# Tuning a nanobody against aminoacyl carrier protein 2

The target is aminoacyl carrier protein 2 from Candidatus Venteria ishoeyi, and the binder is a nanobody. All structures and effects on binding described here come from computational prediction, with no laboratory measurement behind them.

Target sequence: MSFNQTEIQTQVNQILASFIQKATGWEGELDPETSLINGGLIDSLSLVNVVVALQQNFSIEIGIPEITLENFDTLNAIYQMIENKLGVGCAVCEFSFF

Starting nanobody: QVQLQESGGGLVQAGGSLRLSCAASGSISSKNSMGWYRQAPGKQRELVAAIFDDGGTLYANSVKGRFTISRDNAANTVYLQMNSLKPEDTAVYYCNVVLQYSIFESERYWGQGTQVTVSS

Structure prediction before any mutation:
């Protein structure tokens, strides 16, 4: 199954929103820059379940070294990590030019 | 351990204002959030507002534009300014502090709760 960026972001949103709503009673639109983990919207147990759900939904492997605040604290970070693993999006946009 | 001291709840008429305070004492991790949940009778406890160690904030849609969260990092104290209060804001409000030690290790602390009652 191949995914485009819109499908990835929509499905990530659905997965995260379900865990956050269950944990916090939050009903509303998540800002992609909202702190999920430092904000307490996702605790450590829920994070494990989120990782499993993402691996199953996208048929990917997420290794322990990849489970970091940099990769998981916002929806945007999760999008980027999933897109990179699936080879979607701009893997070389970070090249600096002086 | 962290201990929480809440204040500021009470009875107010619709359209009025209240300011809640919650002081946290003890060891506070560098990655943390402070905030407020509320629970009305027969409802799930819901997040009202949170403020993070870096100053970022989050509000429930039902309170945006009426409630303002702030913190004093030197005092480890979080405040909730509640303006234009409505009867549907009636609930027990709980201070909440989350300490993040690592991505897999966090602690969550709750205050005793303070009643806010908004009469019409």
């Amino acid at each position: 199954m191949s995914f485009n960026q819109t499908e990835i972001q929509t499905q990530v949103n659905q997965i995260l929103a379900s865990f956050i709503q269950k944990a916090t009673g939050w009903e509303g639109e998540l800002d992609p820059e909202t702190s999920l983990i430092n904000g307490g919207l996702i605790d450590s147990l829920s994070l494990v379940n989120v990782v499993v759900a993402l691996q199953q939904n996208f048929s990917i492997e997420i290794g322990i070294p990849e489970i970091t605040l940099e990769n998981f604290d916002t929806l945007n970070a999760i999008y980027q990590m999933i897109e990179n693993k699936l080879g979607v999006g701009c893997a070389v946009c970070e090249f600096s030019f002086f | 351990q962290v201990q929480l001291q809440e204040s500021g709840g009470g009875l107010v008429q619709a359209g009025g204002s209240l300011r809640l305070s919650c002081a946290a004492s003890g060891s506070i991790s560098s990655k943390n959030s402070m905030g407020w949940y509320r629970q009305a009778p027969g409802k799930q406890r819901e997040l009202v507002a949170a403020i993070f160690d870096d100053g970022g904030t989050l509000y429930a849609n039902s309170v945006k534009g009426r409630f303002t969260i702030s913190r004093d990092n030197a005092a480890n104290t979080v405040y909730l300014q509640m303006n234009s209060l409505k009867p549907e804001d009636t609930a027990v409000y709980y201070c909440n502090v989350v300490l993040q030690y690592s991505i897999f290790e966090s602690e969550r602390y709750w205050g005793q709760g303070t009643q806010v009652t908004v009469s019409s």

Residues are numbered sequentially along each chain, without an antibody numbering scheme.

The starting nanobody uses all three binding loops. In CDR1, Lys31 and Ser33 rest against target Asn38 and Gly39, respectively. In CDR2, Phe52 covers target Ser35 and Gly39, while Leu58 meets target Trp26 and Leu41. CDR3 sets Val98 and Arg108 beside target Gly40, Gln100 against target Ile37, and Ile103 and Phe104 on a largely hydrophobic patch around target Ile67. The framework also takes part, with binder Tyr37 and Leu47 next to target Thr24.

Each candidate carries one mutation and is compared with the template, the best design so far.

## 1. Position 59 in CDR2

Problem: What happens when binder tyrosine 59 changes to asparagine?

Solution: Affinity is expected to stay about the same, so the template is kept. Both residues only graze target Trp26, which suggests that the ring contributes little here. Binder Phe52 gains a contact with target Thr34, without evident benefit.

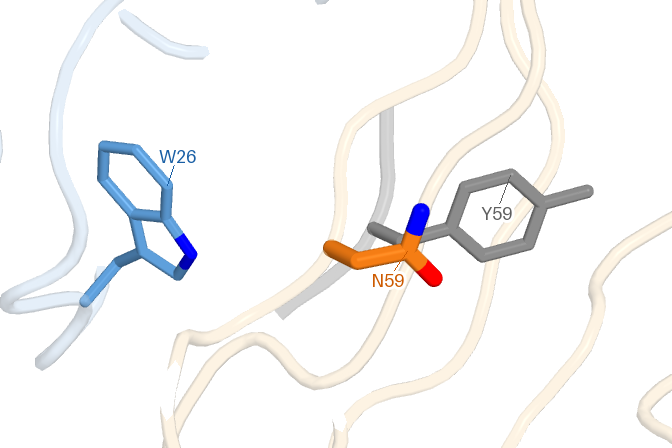
Binder tyrosine 59 to asparagine beside target Trp26, with the old side chain in gray, the new one in orange and the target in blue. These views use one predicted model apiece and draw its polar contacts as dashes; the text counts only contacts that most of the models share.

## 2. Position 104 in CDR3

Problem: How does the design respond to mutating phenylalanine 104 to valine?

Solution: This mutation is expected to reduce affinity and is dropped. Binder Phe104 lies against target Val48 and Ile67, and its backbone hydrogen-bonds to target Ser44. With valine, the nanobody cannot be placed reliably, perhaps because the shorter side chain leaves this patch poorly covered.

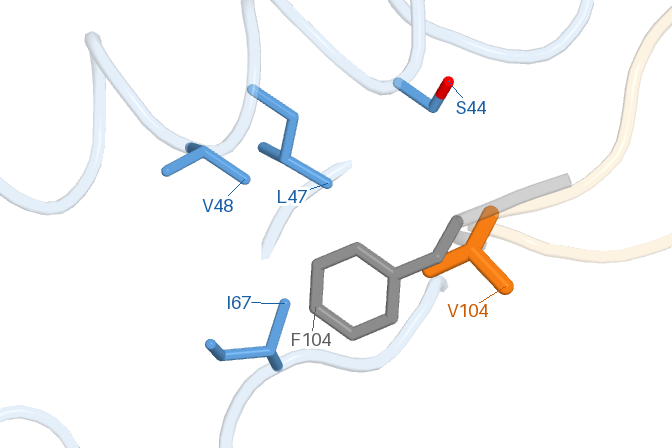
Binder phenylalanine 104 to valine, with target Ser44, Leu47, Val48 and Ile67.

## 3. Position 33 in CDR1

Problem: What does changing serine 33 to tyrosine do?

Solution: It is expected to reduce affinity sharply, and serine stays. Binder Ser33 nestles against target Gly39, whereas the tyrosine candidate has no dependable binding arrangement. Glycine lets a partner come close to the backbone, so there may be no room for a ring.

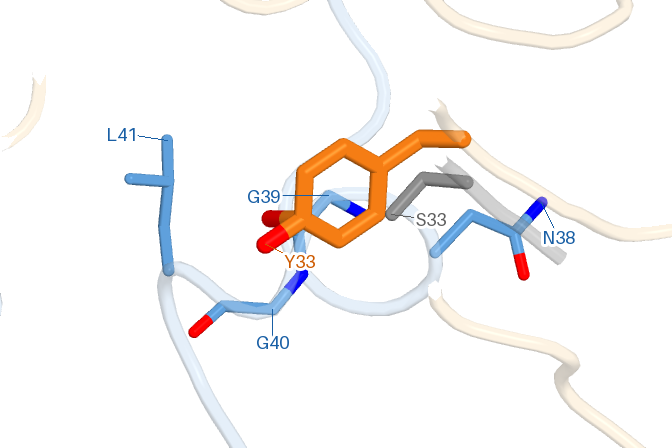
Binder serine 33 to tyrosine, with target Asn38, Gly39, Gly40 and Leu41.

## 4. Position 100 in CDR3

Problem: How does a mutation of glutamine 100 to tyrosine fare?

Solution: Tyrosine is expected to reduce affinity, leaving the template unchanged. Binder Gln100 leans on target Ile37, but the mutant's position on the target is too uncertain to assign contacts. A bulky, rigid ring may fit less easily than flexible glutamine.

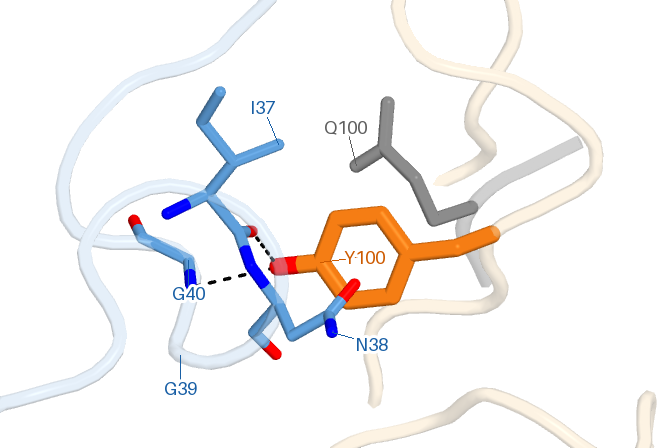
Binder glutamine 100 to tyrosine, with target Ile37 through Gly40.

## 5. Position 107 in CDR3

Problem: What follows from changing glutamate 107 to aspartate?

Solution: No real change in affinity is expected, and the template stands. The mutation shortens the side chain and keeps its negative charge, and neither version makes lasting contact with the target. A hydrogen bond appears between the backbone of binder Asn32 and target Asn38, but brings no clear advantage.

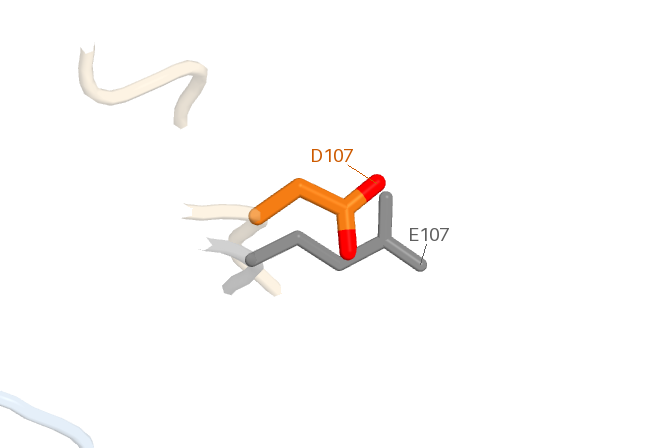
Binder glutamate 107 to aspartate, with no target residue near enough to draw.

## 6. Position 56 in CDR2

Problem: What is the effect of mutating glycine 56 to arginine?

Solution: Arginine is expected to enhance affinity, and this candidate becomes the template. Binder Gly56 has no consistent partner, while Arg56 brushes target Glu33. Elsewhere, binder Phe52 picks up target Thr34, and the backbones of binder Asn61 and target Glu27 form a hydrogen bond. A positive charge plausibly suits this acidic loop, even with so light a direct contact.

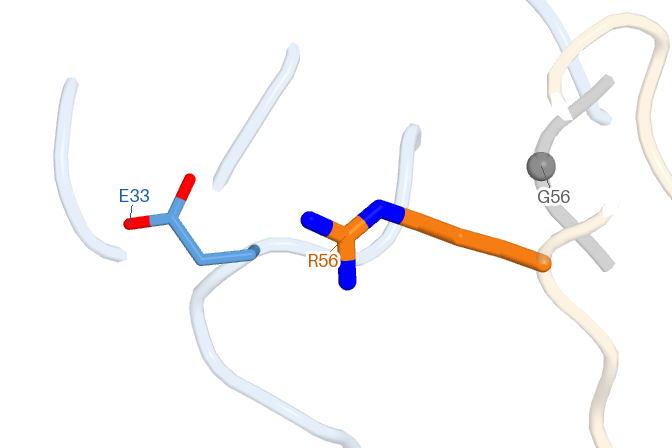
Binder glycine 56 to arginine, beside target Glu33.

## 7. Position 100 again

Problem: What happens on changing glutamine 100 to phenylalanine?

Solution: The swap is expected to reduce affinity and is set aside. Binder Gln100 now contacts target Ile37 and Asn38. Phenylalanine keeps these and reaches target Leu69, but binder Ile103 loses its own contact with that leucine, and the bond from binder Asn61 to target Glu27 disappears. The ring may be crowding out a neighbor.

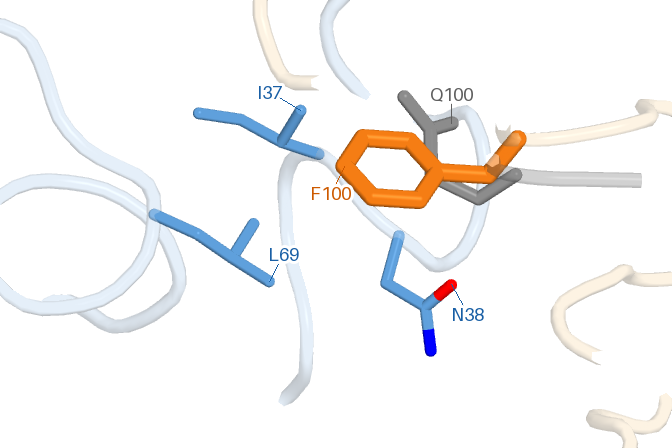
Binder glutamine 100 to phenylalanine, with target Ile37, Asn38 and Leu69.

## 8. Position 33 again

Problem: How does the nanobody take a change of serine 33 to asparagine?

Solution: A large reduction in affinity is expected, so serine remains. In the template, binder Ser33 touches target Gly39 and hydrogen-bonds to its backbone. Asparagine can also form hydrogen bonds, yet it yields no trustworthy complex. Together with the tyrosine result, this suggests a tight limit on size.

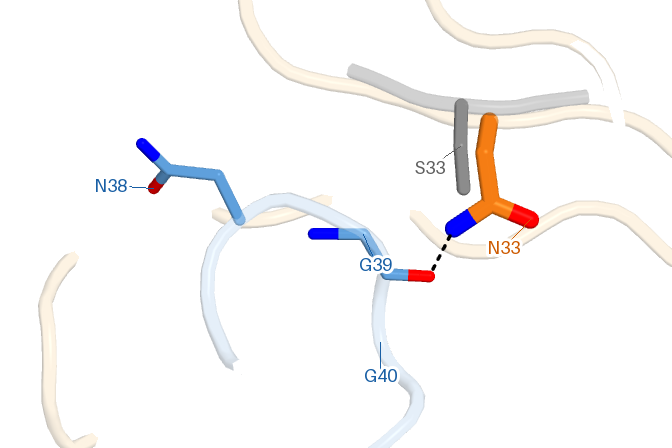
Binder serine 33 to asparagine, with target Asn38, Gly39 and Gly40.

## 9. Position 98 in CDR3

Problem: What comes of mutating valine 98 to leucine?

Solution: Leucine is expected to reduce affinity and is not carried forward. Binder Val98 sits against target Gly40, while Leu98 meets target Asn38 instead. Both side chains are hydrophobic, so shape is the likely issue, with compact valine fitting better against the glycine.

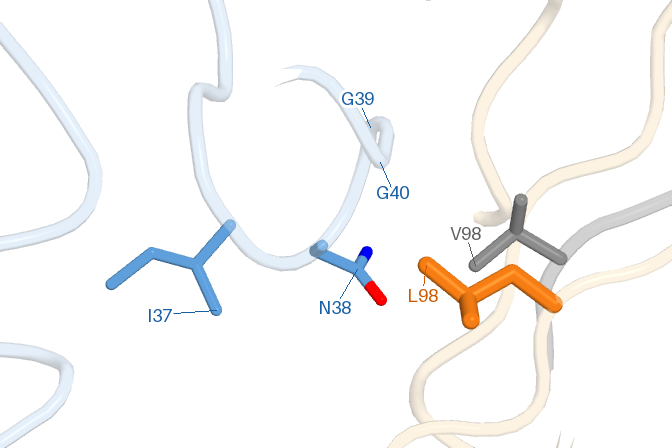
Binder valine 98 to leucine, with target Ile37 through Gly40.

## 10. Position 59 again

Problem: How does changing tyrosine 59 to lysine affect the design?

Solution: The mutation is expected to reduce affinity, and tyrosine is retained. In this template, the backbone of binder Tyr59 hydrogen-bonds to target Trp26. Lysine merely skims that residue, and binder Asn61 loses its bond to target Glu27. Since asparagine is tolerated in the starting design, the cost may lie in disturbing these newer backbone bonds.

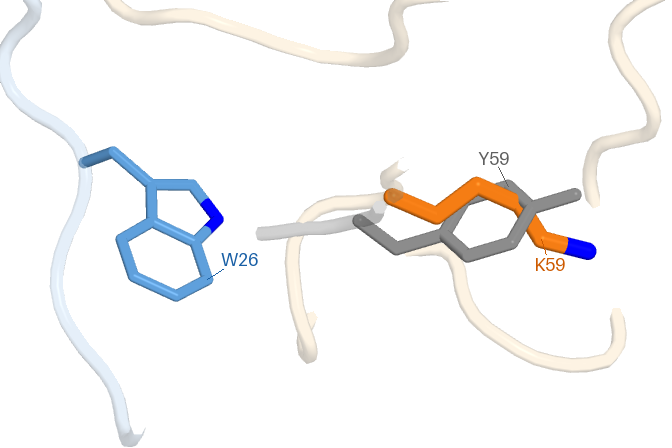
Binder tyrosine 59 to lysine, beside target Trp26.

## 11. Position 56 again

Problem: What does a mutation of arginine 56 to lysine do?

Solution: Predicted affinity holds about level, and arginine stays in the template. Either side chain makes only glancing contact with target Glu33. Their shared positive charge may matter more than the shape of the group carrying it.

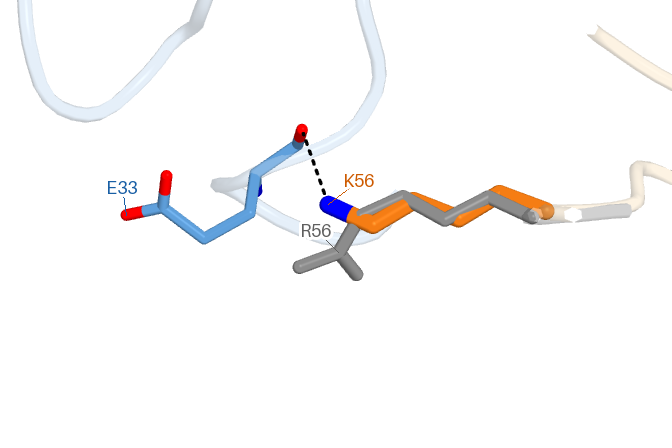
Binder arginine 56 to lysine, beside target Glu33.

## 12. Position 52 in CDR2

Problem: What is the result of changing phenylalanine 52 to leucine?

Solution: This is expected to reduce affinity greatly, and the candidate is discarded. Binder Phe52 spreads across target Thr34, Ser35 and Gly39, while the leucine version finds no convincing placement. A branched hydrocarbon side chain may be unable to cover this stretch as a flat ring does.

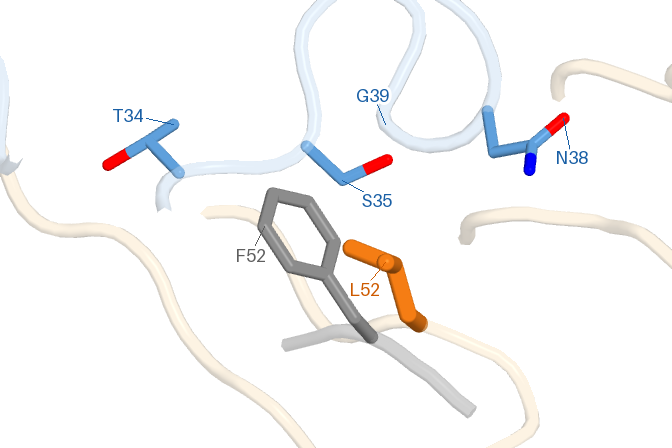
Binder phenylalanine 52 to leucine, with target Thr34, Ser35, Asn38 and Gly39.

## 13. Position 104 again

Problem: How does mutating phenylalanine 104 to histidine turn out?

Solution: Histidine is expected to reduce affinity, so phenylalanine stays. Here binder Phe104 presses against target Ser44, Leu47 and Ile67. Histidine loses the leucine and only just reaches the others. Read alongside valine, this smaller, more polar ring suggests that the patch prefers both bulk and hydrophobicity.

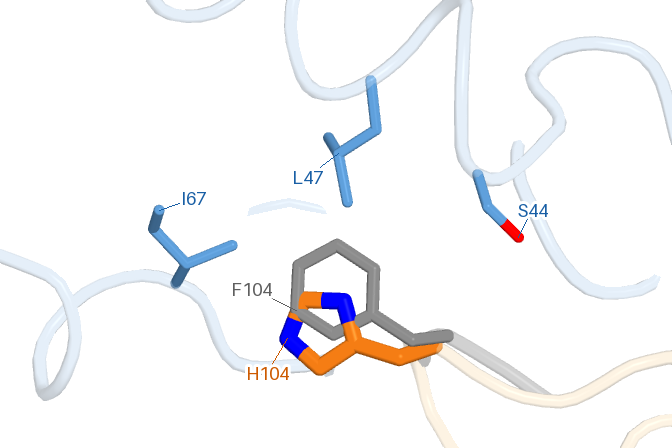
Binder phenylalanine 104 to histidine, with target Ser44, Leu47 and Ile67.

## 14. Back to position 100

Problem: What happens when glutamine 100 changes to serine?

Solution: The change is expected to enhance affinity, and serine joins Arg56 in the template. Binder Gln100 rests on target Ile37 and Asn38, whereas Ser100 gives up the isoleucine and adds a hydrogen bond to the asparagine. Binder Arg56 also gains a salt bridge to target Asp31, although binder Asn61 loses its bond to target Glu27. A small polar group seems to fit better than glutamine or either ring.

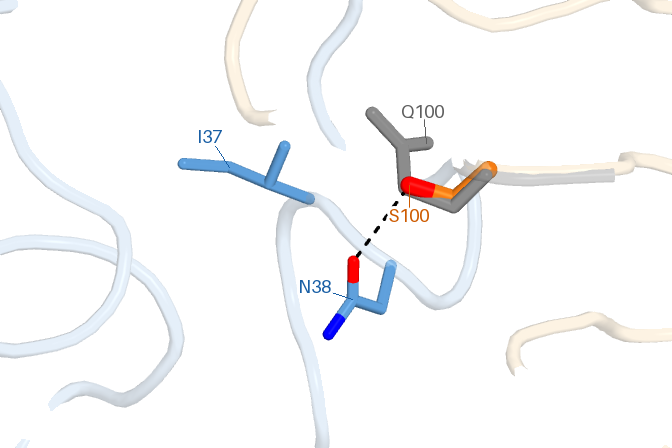
Binder glutamine 100 to serine, with target Ile37 and Asn38.

## 15. Position 52 again

Problem: How does the design respond to mutating phenylalanine 52 to tryptophan?

Solution: Tryptophan is expected to enhance affinity and enters the template. It keeps phenylalanine's current contacts with target Thr34, Gly39 and Leu41, adds target Asn38, and hydrogen-bonds to the backbone of target Ser35. Its ring NH, a donor that phenylalanine lacks, may explain the gain.

CDR1 adjusts too. Binder Ser33 leaves target Gly39 to bond with the backbone of target Asn38, which binder Lys31 no longer contacts.

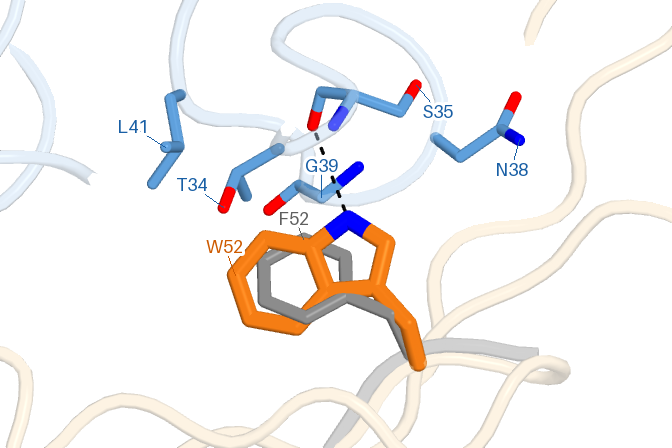
Binder phenylalanine 52 to tryptophan, with target Thr34, Ser35, Asn38, Gly39 and Leu41.

## 16. Staying with position 52

Problem: What follows from changing tryptophan 52 to glutamine?

Solution: Affinity is expected to be much the same, and the template keeps tryptophan. Glutamine covers less of the target but touches target Ser35 and preserves the bond to its backbone. Binder Lys31 and Ser33 return to their earlier contacts. Given how poorly leucine fares, this hydrogen bond may make up for the missing ring.

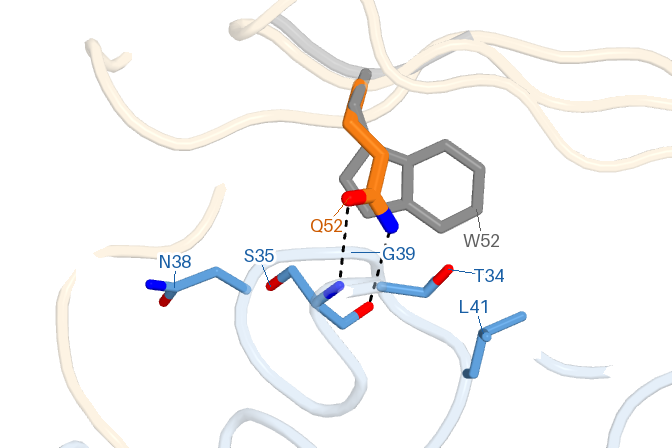
Binder tryptophan 52 to glutamine, with target Thr34, Ser35, Asn38, Gly39 and Leu41.

## 17. Back to position 56

Problem: What does mutating arginine 56 to lysine do in the current template?

Solution: It is again expected to leave affinity about unchanged, so arginine remains. Both residues form a salt bridge with target Asp31 and lie along target Glu33 and Thr34, supporting the idea that charge is what counts. An added contact between binder Val98 and target Asn38 makes no apparent difference.

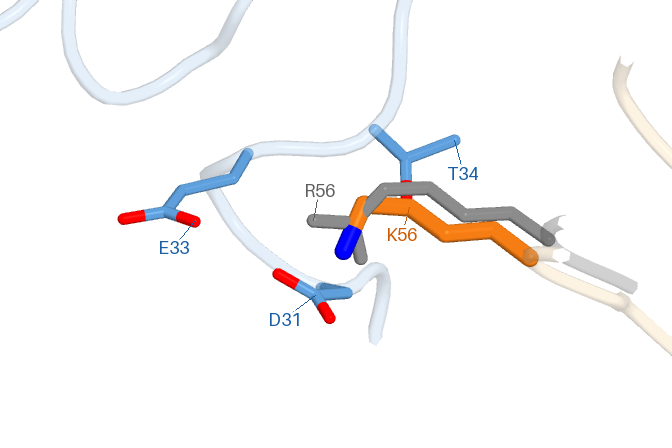
Binder arginine 56 to lysine, with target Asp31, Glu33 and Thr34.

## 18. Position 108 in CDR3

Problem: What is the effect of changing arginine 108 to glutamate?

Solution: Glutamate is expected to reduce affinity severely and is not adopted. Binder Arg108 hydrogen-bonds to the backbone of target Gly40, and after the mutation no reliable complex emerges. Glutamate cannot donate that bond, and nearby target Asp43 may repel its negative charge.

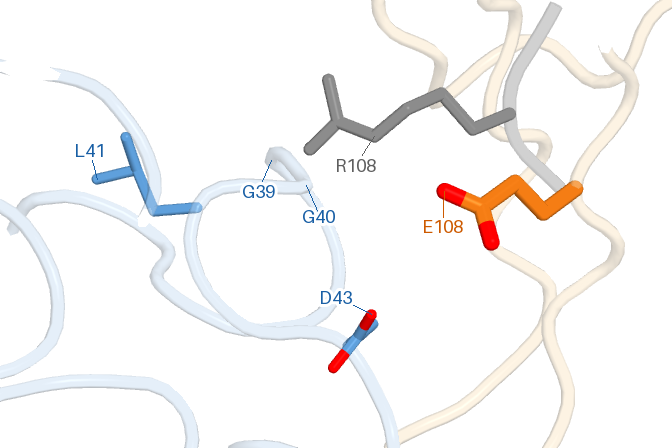
Binder arginine 108 to glutamate, with target Gly39, Gly40, Leu41 and Asp43.

## What this target wants

The best design overall is candidate 15, which combines glycine 56 to arginine, glutamine 100 to serine and phenylalanine 52 to tryptophan. Together, these mutations are expected to enhance affinity greatly over the starting nanobody, and the interface is predicted with confidence.

Final nanobody: QVQLQESGGGLVQAGGSLRLSCAASGSISSKNSMGWYRQAPGKQRELVAAIWDDGRTLYANSVKGRFTISRDNAANTVYLQMNSLKPEDTAVYYCNVVLSYSIFESERYWGQGTQVTVSS

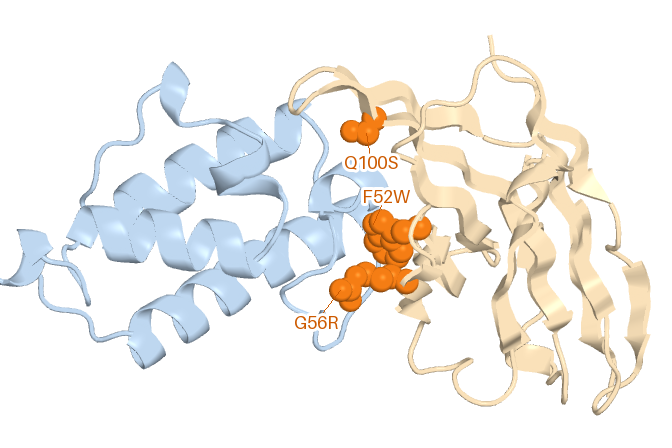
The whole final complex, with the target in pale blue, the binder in pale orange and the mutated side chains as orange spheres.

The predictions favor a binder that fits closely around target Ser35 through Leu41 and offers hydrogen bonds to the backbone there. At binder position 52, tryptophan or glutamine supplies such a bond, as does arginine at 108. Small residues suit the neighboring binder sites, with serine at 33 and 100 and valine at 98.

Around that core, the predictions favor arginine or lysine at binder position 56, facing target Asp31 and Glu33, and a large hydrophobic ring at binder position 104, against target Ile67. Binder Ile103 shares that patch, while binder Tyr37, Leu47 and Leu58 cover the area around target Thr24 and Trp26, though their preferences are untested.

The binder changes to avoid, according to the predictions, are larger residues at 33 or 98, aromatic rings at 100, leucine at 52, lysine at 59, smaller or more polar residues at 104, and a negative charge at 108.